Interviewer: How does an antibody grip a site where hydrophobic side chains lie among acidic groups and exposed backbone? That is the problem posed by this MazF-family toxin from Bacillota.

The target sequence is: MGDICYIDFGEAYVSEIGYQHFGIILAFFHNKAFVVPMSGNHTAYVQAYSKDNPNGKRHLMRLGKVEGMNKESVLFINDAKFINTARIIDVKAHLSRQSELFKEIKQRVIKCLE

The starting antibody Fv is: VH: QVQLVQSGAEVKKPGSSVKVSCKASGGSISKQYISWVRQAPGQGLEWMGWILPIDDKTNYAQKFQGRVIITADESSNTAYMELNSLKSEDTAVYYCAKSITKYDKNGWIPFPLALDIWGQGTMVTVSS VL: DIVLTQTPLSLPVSLGDQASISCRSSQSYNDGFGNTYLHWYLQKPGQSPKLLIYKVSNRFSGVPDRFSGSGSGTDFTLKISRVEAEDLGVYFCSQLGRFRRITFGAGTKLELK

Predicted starting complex, target first:
Amino acid sequence: MGDICYIDFGEAYVSEIGYQHFGIILAFFHNKAFVVPMSGNHTAYVQAYSKDNPNGKRHLMRLGKVEGMNKESVLFINDAKFINTARIIDVKAHLSRQSELFKEIKQRVIKCLE
Amino acid sequence: QVQLVQSGAEVKKPGSSVKVSCKASGGSISKQYISWVRQAPGQGLEWMGWILPIDDKTNYAQKFQGRVIITADESSNTAYMELNSLKSEDTAVYYCAKSITKYDKNGWIPFPLALDIWGQGTMVTVSS
Amino acid sequence: DIVLTQTPLSLPVSLGDQASISCRSSQSYNDGFGNTYLHWYLQKPGQSPKLLIYKVSNRFSGVPDRFSGSGSGTDFTLKISRVEAEDLGVYFCSQLGRFRRITFGAGTKLELK
């Protein structure tokens, strides 16, 4: 939990994250991982809800500049899903489960189910 | 500066288990990668795995998967390595070692860099 | 996992000689930003290993400047410009691979002729 992984999401339908993208692992359950896909897409980043963009889209969450990445990243909260762990290619970074940022990500995902 | 002090030498019978401790002083191990590396007599170094204590996150070498358990107790600032189903070829010196780690603010933890601080080693002898 | 092959396995020298030790990895690997986590350690007789060089070419604190590391891709080299008695022992290379797993080379023994 807390790893940012390089993942082959495979083919995707419109508005889903597909093919090779990063994602953050929130949980493991049997041979699957629950992941939130990430993108460096600047338009999505600008449109995302944040404290300094309160009218932004709430299914997008700014992650900021991740240690070791060139672009600022955004999470696609409404594209969170289980994937088979075999889709994980490598680990890119790690966010501590004890961090406020990790807790916020989990809360945003939980709110999608409420 | 962090120092790592390991538990004393052990003599074990085949089929038993051993648990080696690695106590840190001079700094917390909470946000540090602690690796276990062994060296059989006259042989090279063999990485067994690491733990990142703050997240109770472990990573094991494939060879030891299923036989090794690496744990940490943050309250005692101590890491542990337990090796099960011992065989004579497990006779070795077992080292704990700390990676160079800078904890970033905002909760990002960098990859384990080189092993900069090593314990004194613990001889484990497996014989009948 | 990455396999590291060190050559030579034994390197006899006289004090004051230049020494060169090779480490070859089975596959190229980096973190996607050009960082290769290849490191060098020295283990003197009866002692724990000590870090010399990290990330290919960076000398660790307190390591004399007669030690230098170089290389890229799969081929890496440790050089000692003038061997001193305190440099004798076994040299290991190490590399971080996928999933943050660590491997070691078999070692190179630097010893007197």

Designer: It has to reconcile nonpolar packing with the needs of polar groups. All structures here are predicted, and the binding outcomes are computed from their interfaces, not measured. Numbering is sequential along each chain. Binder residues are marked heavy or light, and the rest belong to the target.

Interviewer: The first trial is light F99Y, in CDR-L3. What does the added hydroxyl do?

Designer: Predicted affinity falls. Phenylalanine lies against target I89, D90 and V91. Tyrosine adds hydrogen bonds to the I88 and I89 backbone but gives up V91, suggesting that those bonds do not repay the lost packing. The starting design remains the current lead.

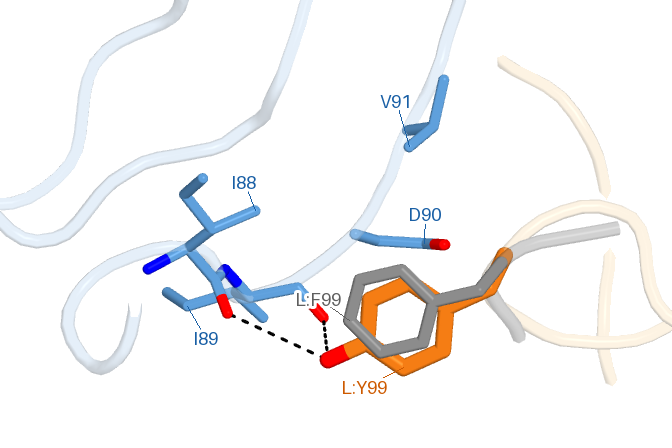
Light F99Y, with the old side chain gray, the new one orange, and target I88, I89, D90 and V91 blue. The close-ups each come from a single predicted structure, whose polar contacts are dashed; the discussion ignores those that don't recur across predictions.

Interviewer: What about heavy P110F, in CDR-H3?

Designer: It comes out ahead in the prediction and becomes the current lead. Proline has no lasting contact, whereas phenylalanine rests against target E67, although heavy I109 loses its packing with S96. The added reach may help, as may freeing the backbone from proline's ring.

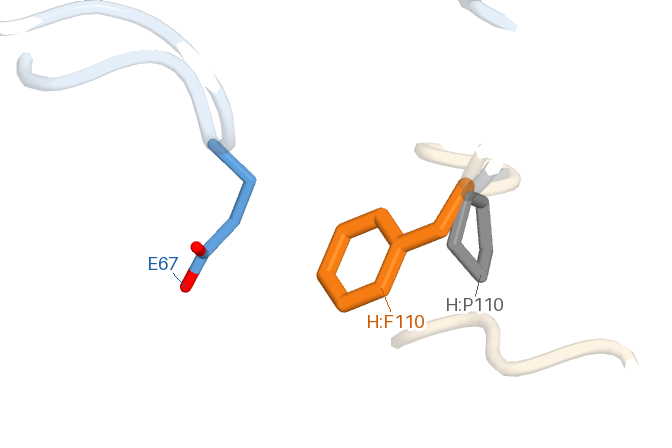
Heavy P110F with target E67.

Interviewer: And light N30R, in CDR-L1?

Designer: Predicted affinity is about unchanged, so asparagine stays. It only grazes target K92, and arginine finds no stable partner. Heavy K57 loses contact with H94, and light F33 with M69, at no evident cost.

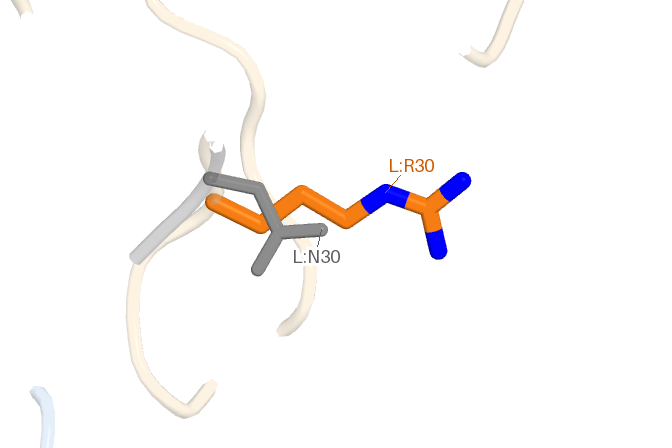
Light N30R, with no target residue near enough to draw.

Interviewer: In the same loop, how does light Y29F fare?

Designer: The calculation disfavors it. Tyrosine both hydrogen-bonds to target D90 and presses against it, while phenylalanine hardly reaches it. The hydroxyl probably holds the ring beside that carboxylate, and tyrosine is retained.

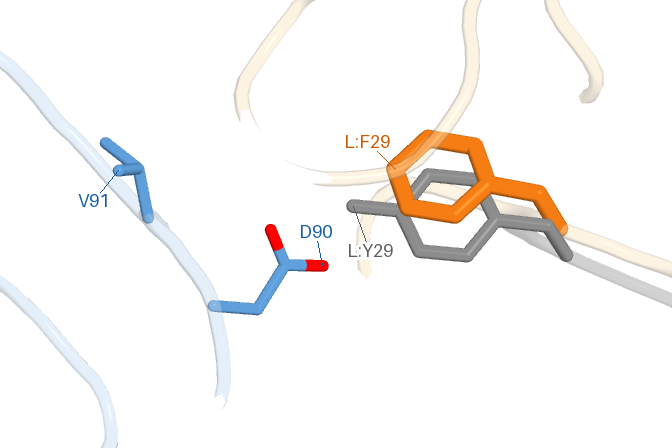
Light Y29F with target D90 and V91.

Interviewer: What happens with heavy L115I, in CDR-H3?

Designer: Predicted affinity rises, and the mutation joins heavy P110F in the current lead. Neither side chain has a persistent contact with the target, so the contacts do not explain the gain.

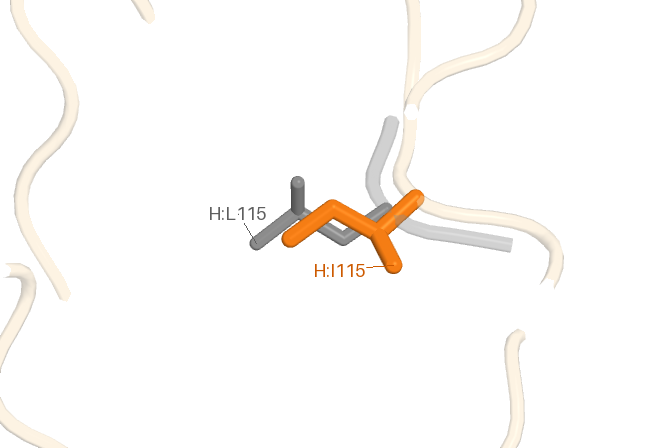
Heavy L115I, with no target residue within drawing range.

Interviewer: And heavy W108D, also in CDR-H3?

Designer: It comes out behind in the prediction and is dropped. Tryptophan nestles among target I4, L63, V66, A93, H94, L95 and L101, a mostly hydrophobic patch. Aspartate instead meets S99 and makes a backbone hydrogen bond with S96. The pose shifts, and heavy G107 and heavy I109 lose their backbone bonds to S96 and H94. A small charged group seems a poor substitute for that broad ring.

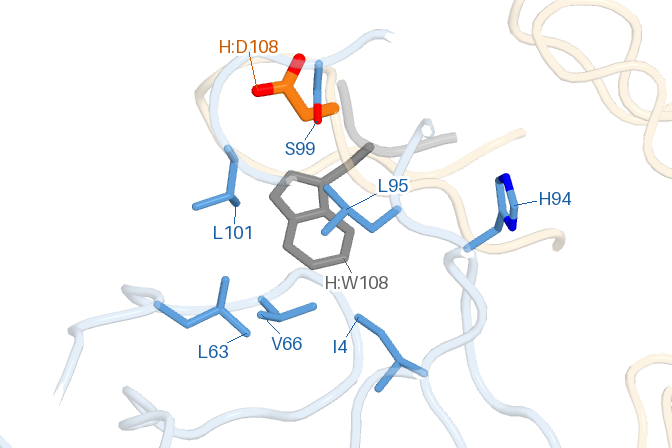
Heavy W108D with target I4, L63, V66, H94, L95, S99 and L101.

Interviewer: What does heavy F110K do?

Designer: It finishes about level in the prediction, so phenylalanine stays. Lysine keeps the packing with target E67 and adds a salt bridge to it, while heavy K57 slips off H94. Apparently this position needs no aromatic ring, and the charge pair brings no net benefit.

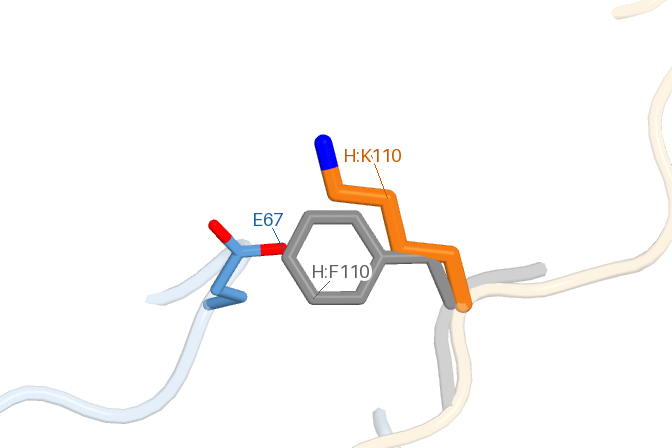
Heavy F110K with target E67.

Interviewer: How about its neighbor, with heavy F111T?

Designer: This mutation is favored by the calculation and enters the current lead. Phenylalanine covers target V91, K92 and A93, whereas threonine hydrogen-bonds to E67 through both side chain and backbone. Light R100 also switches its salt bridge from D3 to E67 and settles against A93. The gain may come from both chains converging on one carboxylate.

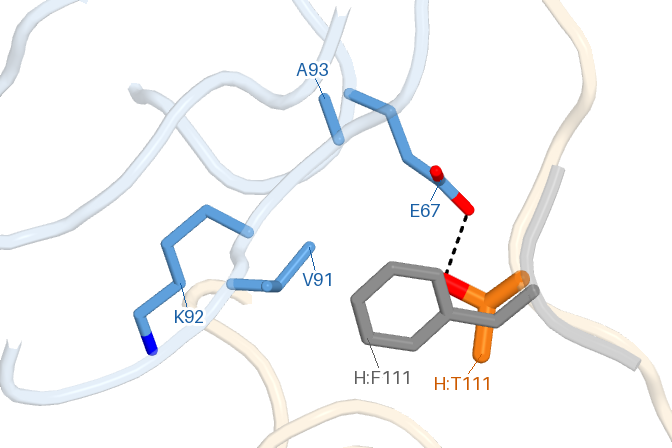
Heavy F111T with target E67, V91, K92 and A93.

Interviewer: What follows from light R100H, in CDR-L3?

Designer: Predicted affinity falls, so arginine stays. Histidine lies against target V91, giving up the E67 salt bridge and the A93 contact. Heavy T111 also loses both bonds to E67 and turns to the K92 backbone. Shorter and usually neutral, histidine seems unable to sustain the network around that glutamate.

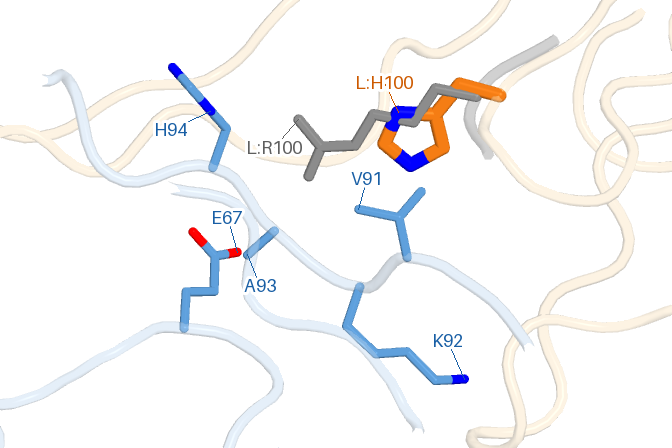
Light R100H with target E67, V91, K92, A93 and H94.

Interviewer: Back in CDR-L1, what about light N30Q?

Designer: The calculation barely separates it from the current lead, which stands. Glutamine brushes target K92 just as asparagine does, and light F33 loses its M69 contact. As with arginine, extra length finds nothing useful here.

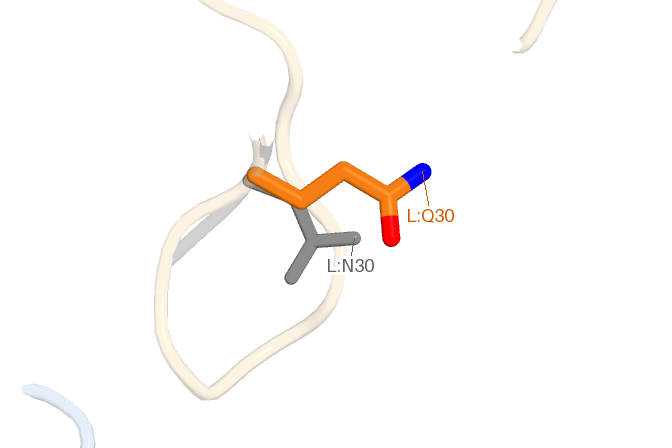
Light N30Q, with no target residue close enough to show.

Interviewer: And heavy K57Q, in CDR-H2?

Designer: Predicted affinity holds roughly steady, and lysine is kept. It forms a salt bridge with target D3 and leans on H94, while glutamine simply hydrogen-bonds to D3. A neutral donor appears sufficient.

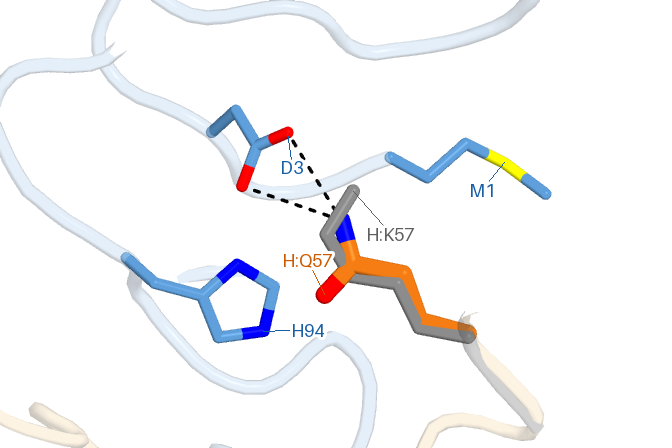
Heavy K57Q with target M1, D3 and H94.

Interviewer: How does heavy L52F, in that loop, turn out?

Designer: It comes out far behind in the prediction and is discarded. Leucine skims target H94, and phenylalanine packs against it. Some contacts appear elsewhere, but heavy G107 loses its backbone bond with S96, heavy W108 its A93 contact, and heavy T111 its backbone bond to E67. The larger ring may disturb how CDR-H3 sits.

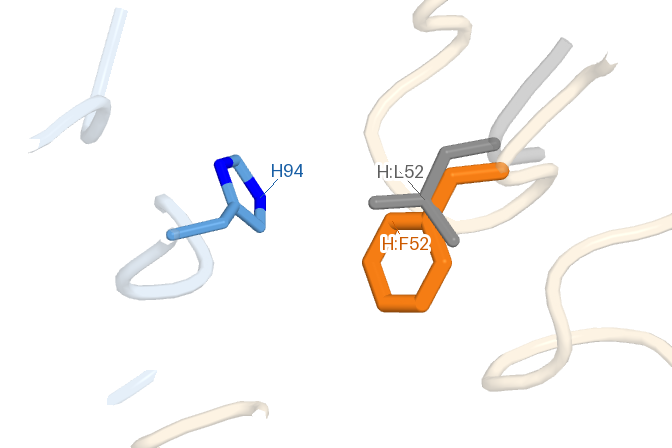
Heavy L52F with target H94.

Interviewer: What about light F33H, in CDR-L1?

Designer: The prediction is close to a tie, leaving phenylalanine in place. Its ring rests on target G68 and M69. Histidine keeps G68 and trades the M69 contact for a hydrogen bond to the G68 backbone, plausibly an even exchange.

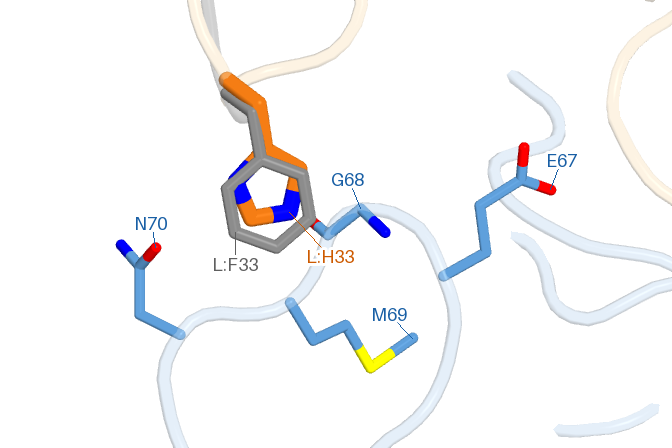
Light F33H with target E67, G68, M69 and N70.

Interviewer: Returning to CDR-H3, what does heavy W108T do?

Designer: Predicted affinity falls sharply, and tryptophan stays. Threonine only grazes target V66, A93, H94 and L95, and misses I4 and L101. Heavy I109 loses its H94 packing, and heavy T111 both bonds to E67. Since neutral threonine and charged aspartate both lose ground, the missing hydrophobic bulk is the likely common cause.

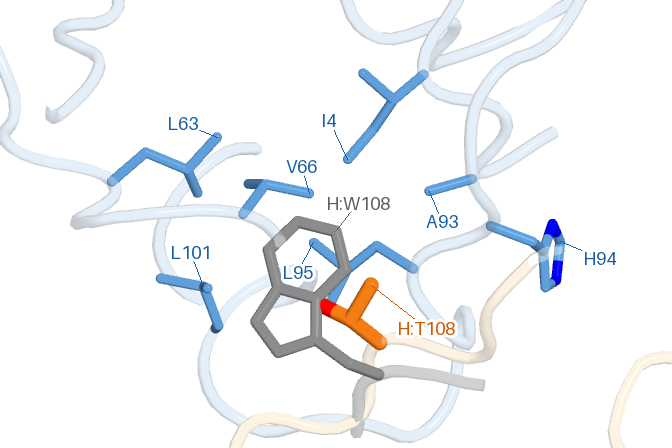
Heavy W108T with target I4, L63, V66, A93, H94, L95 and L101.

Interviewer: And heavy N106H, nearby in the loop?

Designer: It is neither favored nor disfavored by the calculation, and is not carried forward. Both residues make only glancing contact with target L95, S99 and L101. Light D31 gains a backbone hydrogen bond to K92, without apparent benefit.

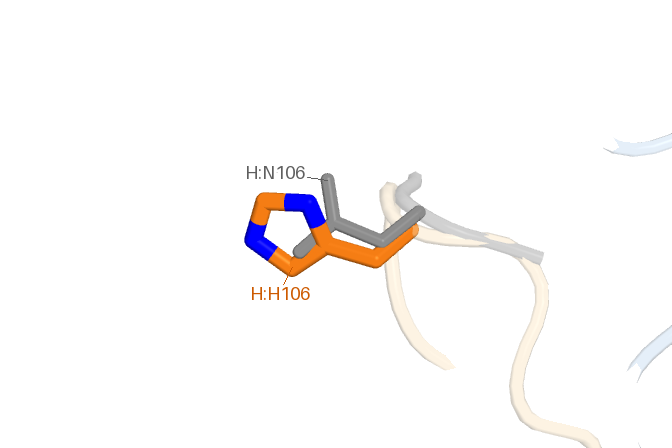
Heavy N106H, with no target residue near enough to draw.

Interviewer: What is the result of light F99L, in CDR-L3?

Designer: The calculation strongly disfavors it. In the current lead, phenylalanine spans target I88, I89, D90 and V91. Leucine keeps only the packing and backbone bond with D90. Target E67 also loses its salt bridge with light R100 and its bond to the heavy T111 side chain. Taken with the tyrosine result, this suggests that the surface suits a flat, wholly nonpolar ring.

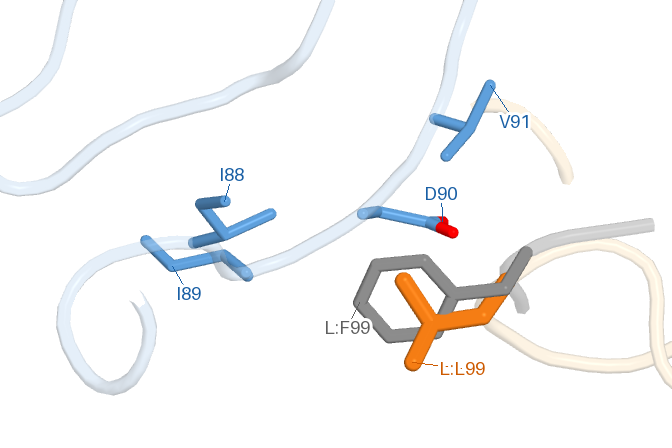
Light F99L with target I88, I89, D90 and V91.

Interviewer: Which design is best overall?

Designer: The one carrying heavy P110F+F111T+L115I. It comes out far ahead of the start in the prediction, and its interface is modelled with confidence.

Its sequence is: VH: QVQLVQSGAEVKKPGSSVKVSCKASGGSISKQYISWVRQAPGQGLEWMGWILPIDDKTNYAQKFQGRVIITADESSNTAYMELNSLKSEDTAVYYCAKSITKYDKNGWIFTPLAIDIWGQGTMVTVSS VL: DIVLTQTPLSLPVSLGDQASISCRSSQSYNDGFGNTYLHWYLQKPGQSPKLLIYKVSNRFSGVPDRFSGSGSGTDFTLKISRVEAEDLGVYFCSQLGRFRRITFGAGTKLELK

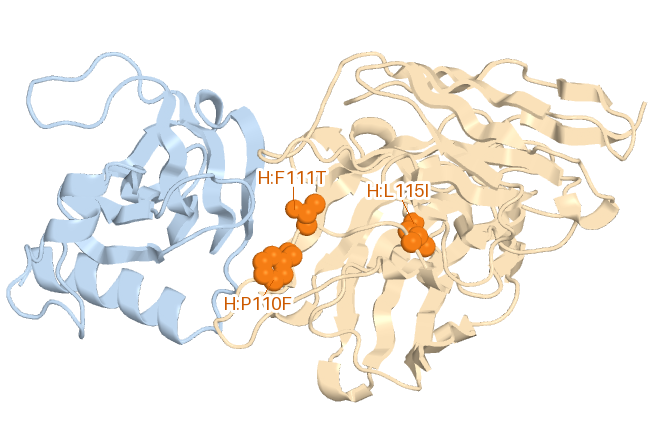
The whole final complex, with the target pale blue, the binder pale orange, and side chains that differ from the start as orange spheres.

Interviewer: So what does this target want from a binder?

Designer: The predictions favor two aromatic anchors: heavy W108 in the hydrophobic patch around target I4, V66 and L95, and light F99 along target I88 to V91. They also favor polar partners for the acids, with the light Y29 hydroxyl at D90, and heavy T111 and light R100 together at E67. Phenylalanine or lysine serves at heavy 110, and isoleucine is preferred at heavy 115 for reasons that remain unclear.

Heavy D55 and the backbones of heavy G107 and heavy I109 supply hydrogen bonds along target H94 to R97, though no trial mutates them. Light 30, light 33, heavy 57 and heavy 106 tolerate the substitutions tried. The predictions argue against shrinking either anchor, adding a hydroxyl at light 99, removing the one at light 29, putting histidine at light 100, or enlarging heavy 52 to phenylalanine.